The target is an S-adenosyl-L-methionine-dependent methyltransferase from Phaeoacremonium minimum.

Target sequence: MNSRANQSISLLLGGKLFLAPIKKDVEKVLDVGTGTGIWAIDFADEFENTQVIGTDLSPIQPTWVPPNLKFELDDALQTWSWPEGEFDFVHLRYLFGAIADWGALFKEAFRVCKPGGWVESCEVDPVFLSDDGTTDKEWGIKMWNSLYREGGKKFGRSFCVVEEDLQMPAFKEAGFVDIQHVDYKAGFD

Starting binder: MELRVYLSVSISVRRNGDGGDEDAEGAVVRERVDVDDKEVFEEIAEEIFDYLFYNFPEFFLSL

Backbone model:
């Protein structure tokens, strides 16, 4: 079910697992909200000497994993269980709709990230748009978009992270510098 | 009708006593990349549906 979640974004990224310029000798990496664990498994396979930890609220990850990977249950919305400066790289992907406070989330990422380390966040809005406004005339798309634009507001957990620009201000508030932000528009005629 | 989805990837460096120029908050660079590829769009759309169904079935089922 979730096995395709990281593969399609990797197609957008030209087959890469990440864009951050991490060094090959990174020692420890955290994958927050790891889901099925596919990103973490792929990373651990590529970086055989790196310790990889994947965290999620749900224990759905496979039990047969690379020897350098461990899955742990953790609530990303609470204070994280790791000390300051634990990780060289913190990876977050596909958390839209699940985060009440992106500022608090990235402050924890900042706290556990080593000086000179990297944090990468990749999100997609679950809405379908058109350049000429024609989606506003298609009842099914209009209802779908309205559901996810408005539904998250009632619970304080936005689905439309990109549209609301929640990532960059949260990175700045957390104290990150040298922020590189790439917005992708993927579609077809 | 043209259909589009929007994604963003943020990459940042935590700088804390890096021995460099600490007065630089760093450059904040924001770029837009258009990808006109039906296969890429369809794969992302499927991921969105799978993600929402698995994690937020109450919203998905209300349609």
């Amino acid at each position: 079910m979730n096995s395709r979640a990281n593969q399609s974004i990797s197609l957008l990224l030209g087959g890469k697992l990440f864009l951050a310029p991490i060094k090959k000798d990174v020692e420890k990496v955290l994958d927050v909200g790891t889901g099925t664990g596919i990103w973490a498994i792929d990373f651990a396979d590529e970086f055989e000497n790196t310790q990889v930890i994947g965290t999620d609220l749900s224990p759905i990850q496979p039990t047969w994993v690379p020897p350098n990977l461990k899955f742990e249950l953790d609530d990303a919305l609470q204070t994280w269980s790791w000390p300051e400066g634990e990780f060289d790289f913190v990876h977050l992907r596909y958390l839209f709709g699940a985060i009440a406070d992106w500022g608090a989330l990235f402050k924890e990422a900042f706290r556990v990230c080593k000086p000179g380390g990297w944090v990468e966040s990749c999100e997609v809005d679950p809405v379908f748009l058109s350049d000429d406004g024609t989606t506003d005339k298609e009842w099914g798309i209009k209802m779908w978009n309205s559901l996810y634009r408005e539904g998250g507001k009632k619970f304080g957990r936005s689905f439309c992270v990109v549209e609301e620009d929640l990532q960059m201000p949260a990175f700045k508030e957390a104290g990150f510098v040298d922020i590189q932000h790439v917005d992708y528009k993927a579609g077809f005629d | 009708m043209e259909l589009r989805v929007y994604l963003s990837v943020s990459i940042s460096v935590r700088r804390n006593g890096d021995g460099g120029d600490e007065d630089a908050e760093g450059a904040v660079v924001r770029e837009r990349v258009d990808v006109d590829d039906k296969e890429v769009f369809e794969e992302i759309a499927e991921e969105i549906f799978d993600y929402l169904f698995y994690n937020f079935p109450e919203f998905f089922l209300s349609l």

Every structure and binding effect described here is computed, not measured.

What does E47H/Y51F do to binding? In the binder's first helix, Glu47 hydrogen-bonds to target Ser8 and Tyr94, and Tyr51 to the backbone of target Tyr94 and Phe96.

Result: Neutral, by prediction, so the starting design remains the baseline, the best design so far. Those bonds disappear, but both new rings lie against target Tyr94, and Phe51 also touches Leu95 and Phe96. Packing may compensate.

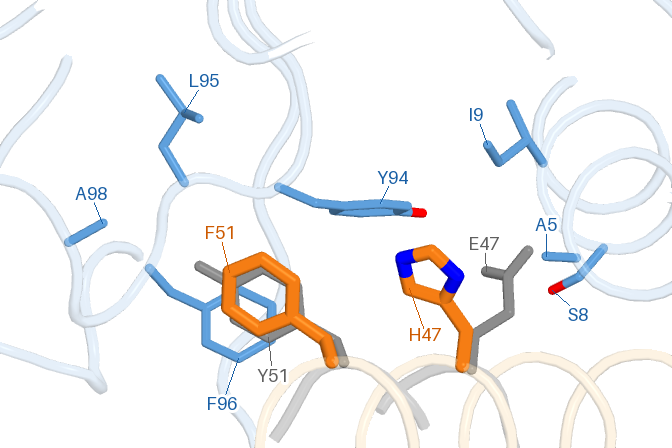
E47H/Y51F near target Ser8, Tyr94 and Phe96, with old side chains gray, new ones orange and target residues blue. Each close-up shows one of several predicted models, with close polar atoms joined by dashes; the text follows the consensus of the predictions, so the two can differ.

Should I worry about I48F/Y51H? In that helix, Ile48 rests on target Val124 and Pro126, and Tyr51 on target Tyr94 and Phe96.

Result: Yes, binding is predicted to worsen, and the mutant is dropped. Phe48 adds target Phe96 and Asp125, while His51 keeps only Phe96. Crowding at 48 or poorer packing by the smaller, polar histidine could be responsible.

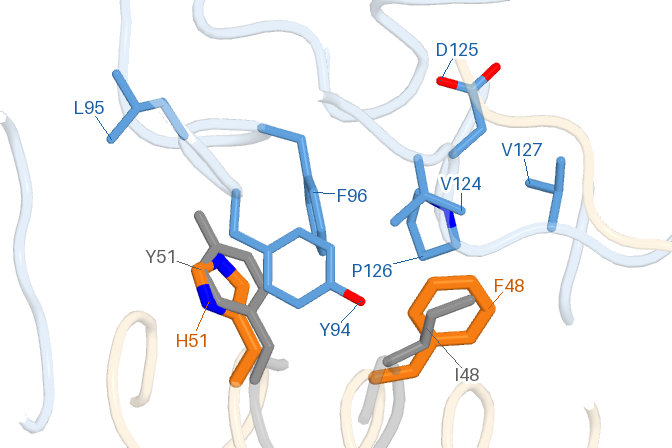
I48F/Y51H near target Tyr94, Phe96, Val124 and Pro126.

How does Y54F/F60Y affect recognition of the target? Tyr54, in the first helix, touches target Ile60, while Phe60, in the second, touches target Trp144.

Result: Predicted recognition is essentially the same, and the baseline stays. Phe54 still meets target Ile60, whereas Tyr60 leaves target Trp144 and only grazes Tyr148, suggesting that the Trp144 contact is dispensable here.

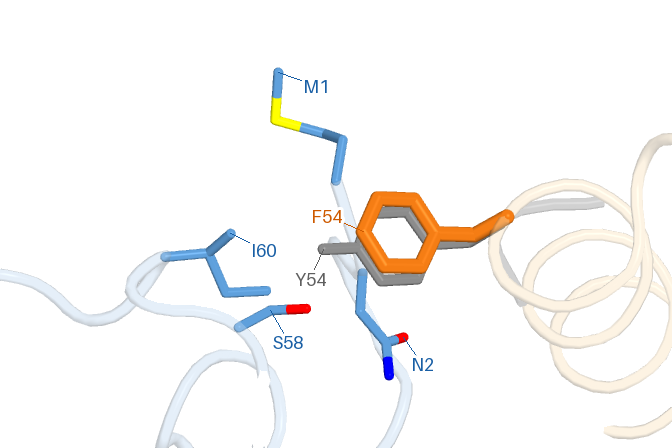
Y54F near target Ser58 and Ile60.

Is I11V/Y54F a help or a liability? Ile11, in the first strand, sits against target Leu19, Ala20 and Trp118, and Tyr54 against target Ile60.

Result: It improves predicted binding and becomes the baseline. Both positions keep their partners, with Val11 adding target Glu120 and Phe54 adding target Ser58. Slightly smaller, nonpolar side chains may settle in better, though neither mutation is tested alone.

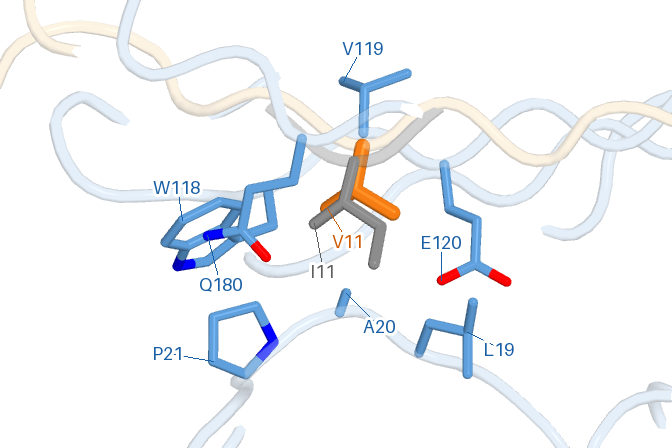
I11V near target Leu19, Ala20, Trp118 and Glu120.

Does R4Y/S12G weaken or strengthen predicted binding? In the first strand, Arg4 now forms a salt bridge with target Asp189 and lies along Lys185, Gly187 and Phe188. Ser12 touches target Phe171, Phe176 and Ile179.

Result: It strengthens predicted binding, and both mutations join the baseline. Tyr4 packs against target Leu129, Ser130, Asp131 and Lys185 and hydrogen-bonds to Asp131. Gly12 keeps only its backbone bond to target Val119. Removing a positive charge beside Lys185 may help, as may removing a hydroxyl from nonpolar surroundings.

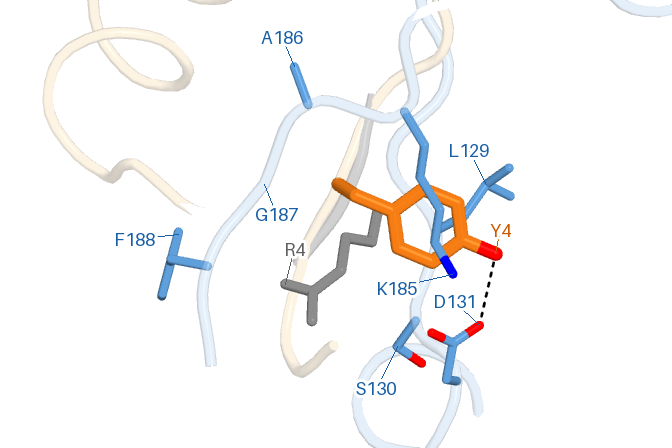
R4Y near target Leu129, Asp131 and Lys185.

Is V28W/L52Y predicted to bind worse than the baseline? Val28, in the second strand, skims target Met168, Lys172 and Ile179. Helical Leu52 nestles among target Phe96, Trp144, Tyr148 and Phe159.

Result: Yes, it is predicted to be worse and is set aside. Trp28 packs more fully, but Tyr52 loses target Phe96 and Phe159, and the binder's loop loses backbone bonds to target Asp178. Tyrosine may fit the aromatic pocket poorly, or tryptophan may displace the loop.

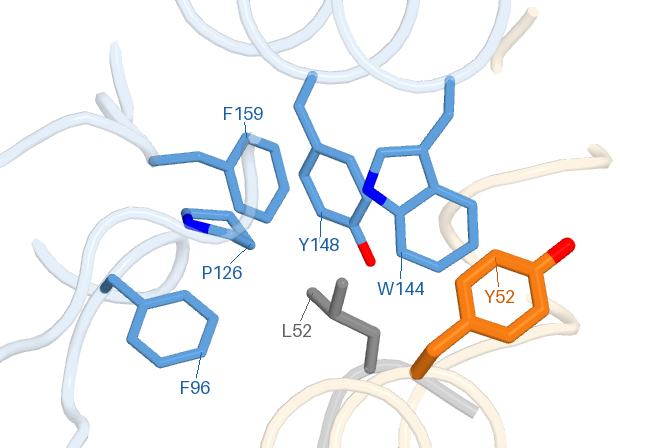
L52Y near target Phe96, Trp144, Tyr148 and Phe159.

What is the effect of E25I/A27R? Binder loop residues Glu25 and Ala27 both bond to target Asp178 through their backbones.

Result: Neutral in the prediction, leaving the baseline unchanged. The bonds persist and Ile25 adds contact with target Lys172. Backbone bonding probably explains the tolerance for such different side chains.

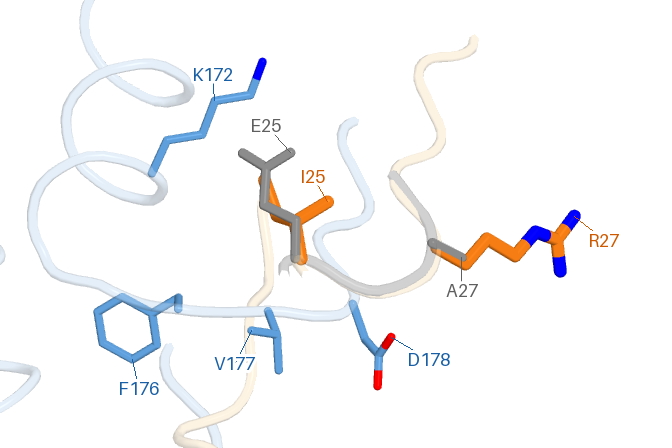
E25I/A27R near target Lys172 and Asp178.

Is E31Y/V33Y cause for concern? Glu31 and Val33, in the second strand, pair with the target backbone from His181 to Lys185. Both touch target Val182, and Val33 also Tyr184.

Result: No, it is predicted to leave binding alone, and the baseline stands. The pairing survives and Tyr31 reaches target Gln180, so there seems to be room for rings but little reward.

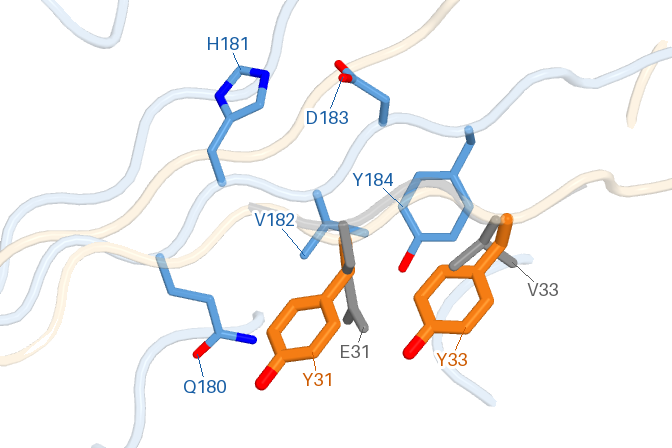
E31Y/V33Y near target Gln180, Val182 and Tyr184.

Could you explain how R14N/L63F affects recognition? Arg14, ending the first strand, forms a salt bridge with target Glu84 and bonds to the backbone of Phe110, Arg111 and Cys113. The binder's terminal Leu63 touches target Leu147.

Result: Modelled recognition hardly changes, so neither mutation is kept. Asn14 loses the salt bridge but bonds to the backbone of target Cys113 and Lys114. Phe63 shifts to target Gly140, Met143 and Trp144. Gains may offset losses.

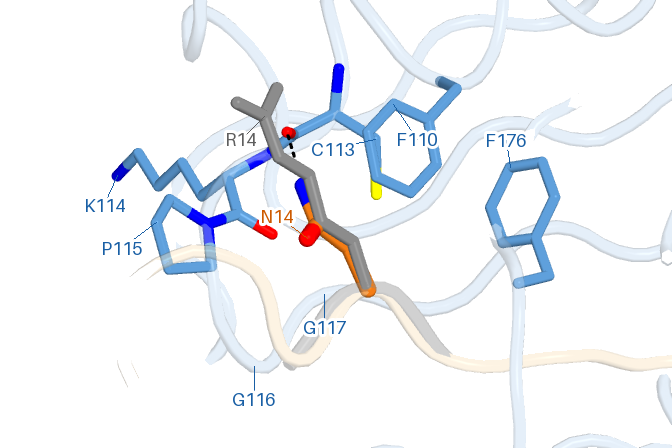
R14N near target Phe110, Cys113 and Lys114.

Does F59I/L63T improve predicted binding or hinder it? Phe59, in the second helix, covers target Leu147, Tyr148, Gly151, Phe155 and Phe159. Leu63 also meets target Leu147.

Result: Neither, by prediction, and the baseline holds. Ile59 retains only target Tyr148, and Thr63 has no lasting partner. The contacts do not explain why this costs so little.

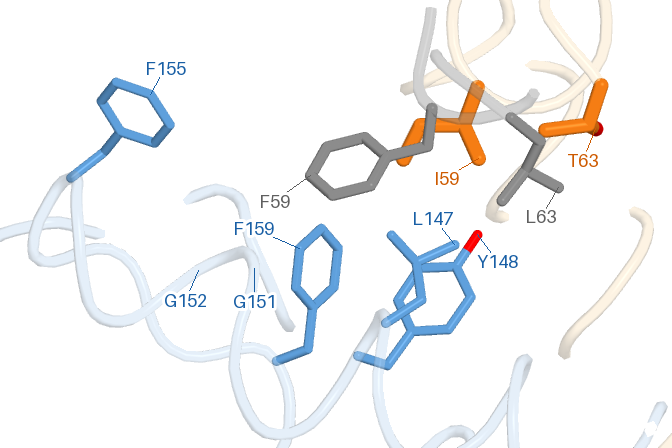
F59I/L63T near target Leu147, Tyr148, Phe155 and Phe159.

Is modelled binding weaker or stronger with Y6H/A45I? Tyr6, in the first strand, lies on target Leu129, Val162 and Lys185, and helical Ala45 on target Phe128.

Result: Predicted binding is steady, so the baseline remains. His6 loses target Lys185 but keeps the backbone bond to Asp125, perhaps the more important link. The larger Ile45 still touches only target Phe128.

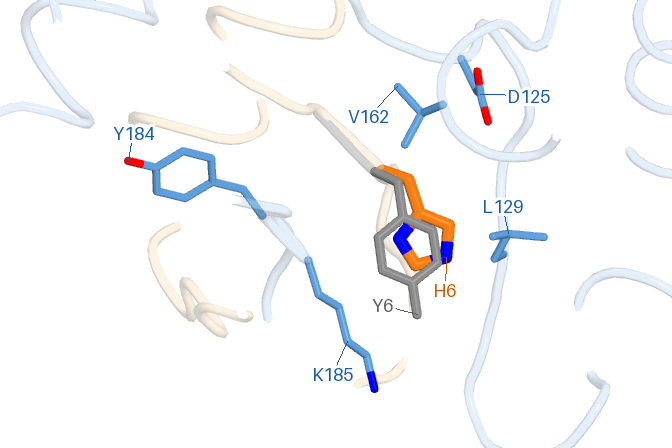
Y6H near target Asp125, Leu129, Val162 and Lys185.

Is the D36Q/I48V mutant expected to be a poorer binder than the baseline? Asp36, in the second strand, sits near the like charge of target Asp189. Ile48 touches target Val124 and Pro126.

Result: No, it is predicted to be equivalent and is not adopted. Gln36 removes the charge pairing and hydrogen-bonds to target Asp189, without evident benefit. Val48 preserves isoleucine's contacts, so a smaller branched side chain seems sufficient.

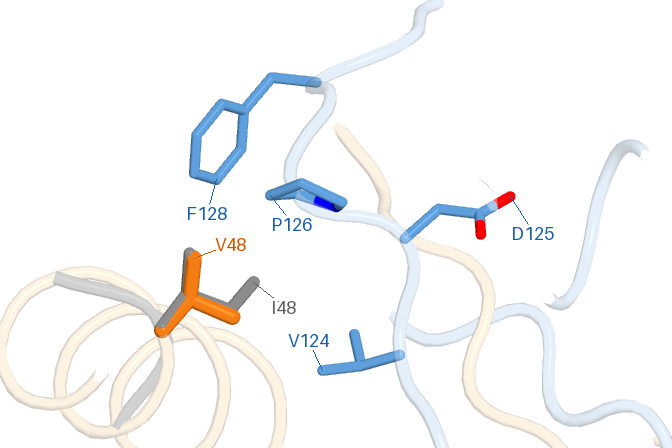
I48V near target Val124 and Pro126.

What is the verdict on Y6K/E43A? Tyr6 covers target Leu129, Val162 and Lys185, while helical Glu43 touches target Asn6, Ser8 and Leu11.

Result: Neutral, as computed, with no change of baseline. Lys6 packs only on target Leu129 and Ala43 only on target Ser8. The backbone bond to target Asp125 again survives, and the ring at 6 appears optional.

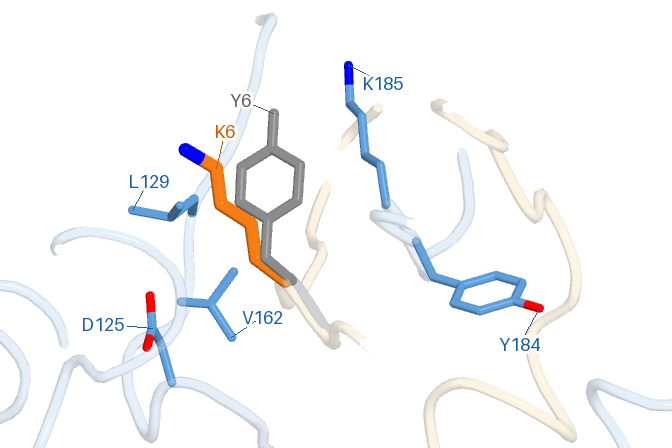
Y6K near target Asp125, Leu129 and Lys185.

Should V29H/F59W worry me? Val29, in the second strand, pairs with the backbone of target Ile179 and His181. Phe59 covers the target patch that includes Leu147, Tyr148 and Phe159.

Result: No, binding is expected to hold level, and the baseline stays. Both new residues keep the old partners. As isoleucine is also tolerated, position 59 seems undemanding about size.

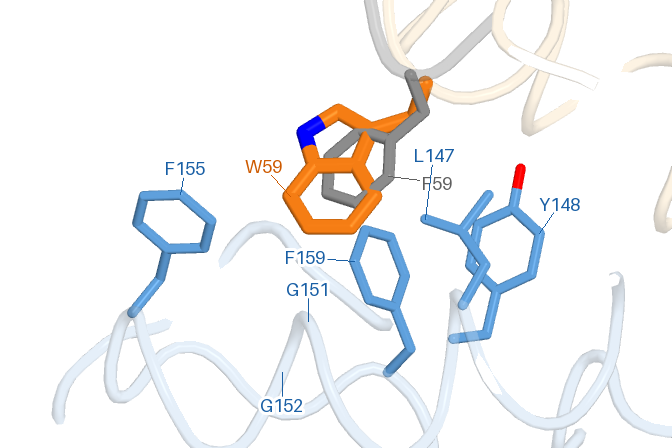
F59W near target Leu147, Tyr148, Phe155 and Phe159.

What happens to recognition with R14I/V35I? Arg14 has its salt bridge to target Glu84, and Val35, in the second strand, touches target Leu12 and Ala186.

Result: Predicted recognition looks the same, so the baseline continues. Ile14 gives up arginine's polar contacts and adds target Phe176, while Ile35 adds target Tyr184. Like asparagine, Ile14 preserves the backbone bonds to target Gly116 and Gly117, which may matter more than charge.

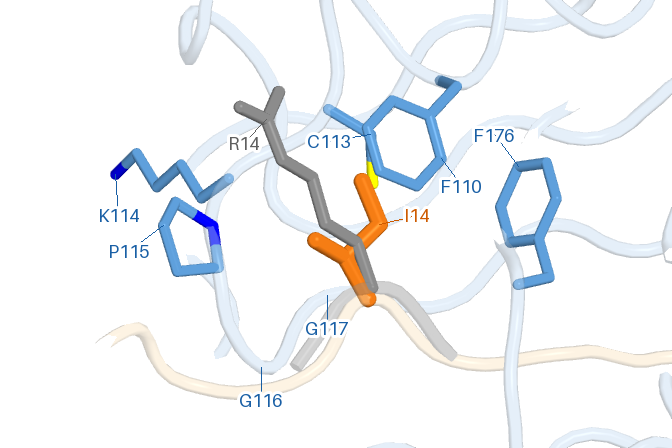
R14I near target Phe110, Gly116, Gly117 and Phe176.

Is V13N/G26K an asset or a liability? Val13, in the first strand, touches target Gly116, Trp118, Val177 and Asp178. Gly26, in the binder's loop, brushes target Asp178.

Result: Neither, in the prediction, and both mutations are left behind. Asn13 bonds to the backbone of target Gly116 and Gly117, plausibly satisfying its polar group. Lys26 finds no stable partner.

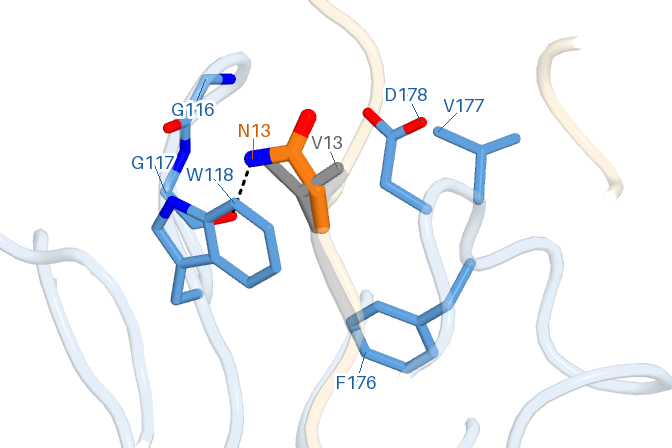
V13N near target Gly116, Gly117, Trp118 and Val177.

Does V11I/F54Y, which restores the starting residues, weaken or strengthen computed binding? Val11 sits against target Leu19, Ala20, Trp118, Glu120 and Gln180, and Phe54 against target Ser58 and Ile60.

Result: Neither, as modelled, and the baseline is retained. Ile11 matches valine's contacts, while Tyr54 loses steady contact. The earlier benefit of I11V/Y54F is therefore not evident alongside R4Y/S12G, for reasons the contacts leave unclear.

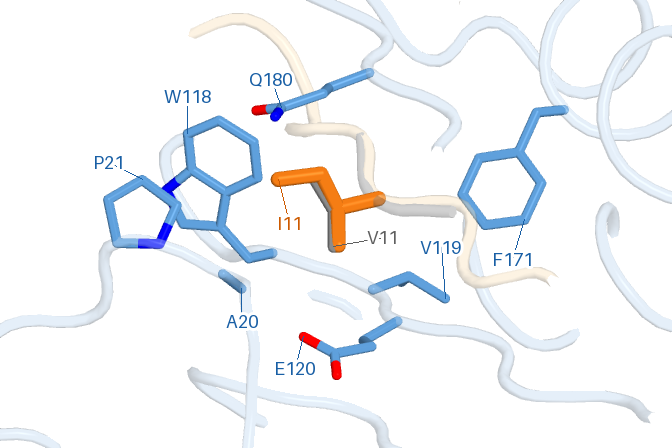
V11I near target Ala20, Trp118, Glu120 and Gln180.

Is E2I/E47D predicted to be worse at binding than the baseline? Glu2, opening the first strand, touches target Thr134, Phe188 and Asp189. Glu47 bonds to target Ser8 and Tyr94 and forms a salt bridge with Arg93.

Result: No, it is predicted to be equivalent, and the baseline stands. Ile2 loses target Thr134. The shorter Asp47 loses target Arg93 and Tyr94 but bonds to Ala5 and Ser8. As with histidine, glutamate's particular bonds seem replaceable.

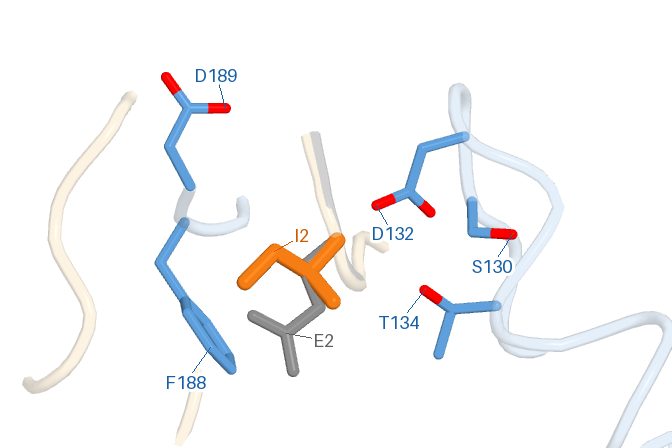
E2I near target Thr134, Phe188 and Asp189.

Which design is best overall? The R4Y/I11V/S12G/Y54F mutant is predicted to bind far better than the start, with a confidently modelled interface.

Final binder: MELYVYLSVSVGVRRNGDGGDEDAEGAVVRERVDVDDKEVFEEIAEEIFDYLFFNFPEFFLSL

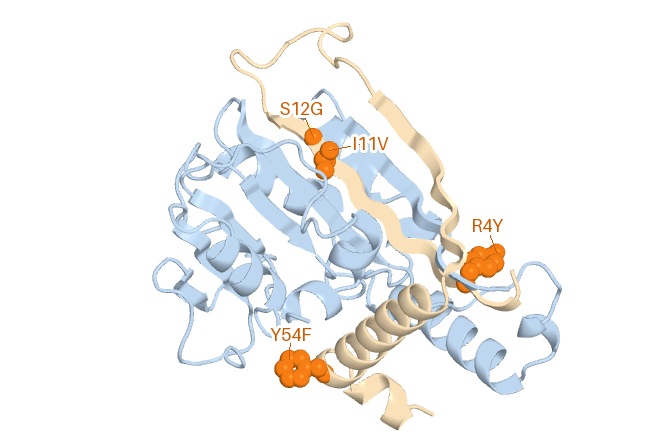
The final complex, with the target pale blue, the binder pale orange and side chains that differ from the start as orange spheres.

What does this target want from a binder? The predictions favor extensive backbone pairing. Binder residues 2 to 14 bond along the target's Gly116 to Leu129 and Val177 to Phe188 stretches, and residues 25 to 37 also follow the latter. Side chains at 6, 14, 25, 27, 29, 31 and 33 can vary while that pairing holds. Tyr4 with Gly12 is favored, as is Val11 with Phe54, although that pair's advantage fades once the other is present.

On the helical side, the predictions favor isoleucine or valine at 48 against target Val124 and Pro126, tyrosine or phenylalanine at 51 against Tyr94 and Phe96, and leucine at 52 in the pocket lined by Phe96, Trp144, Tyr148 and Phe159. The combinations to avoid are I48F/Y51H and V28W/L52Y, each of which adds bulk and puts a more polar ring against this aromatic surface. Extra contacts or salt bridges alone are a poor guide to predicted improvement.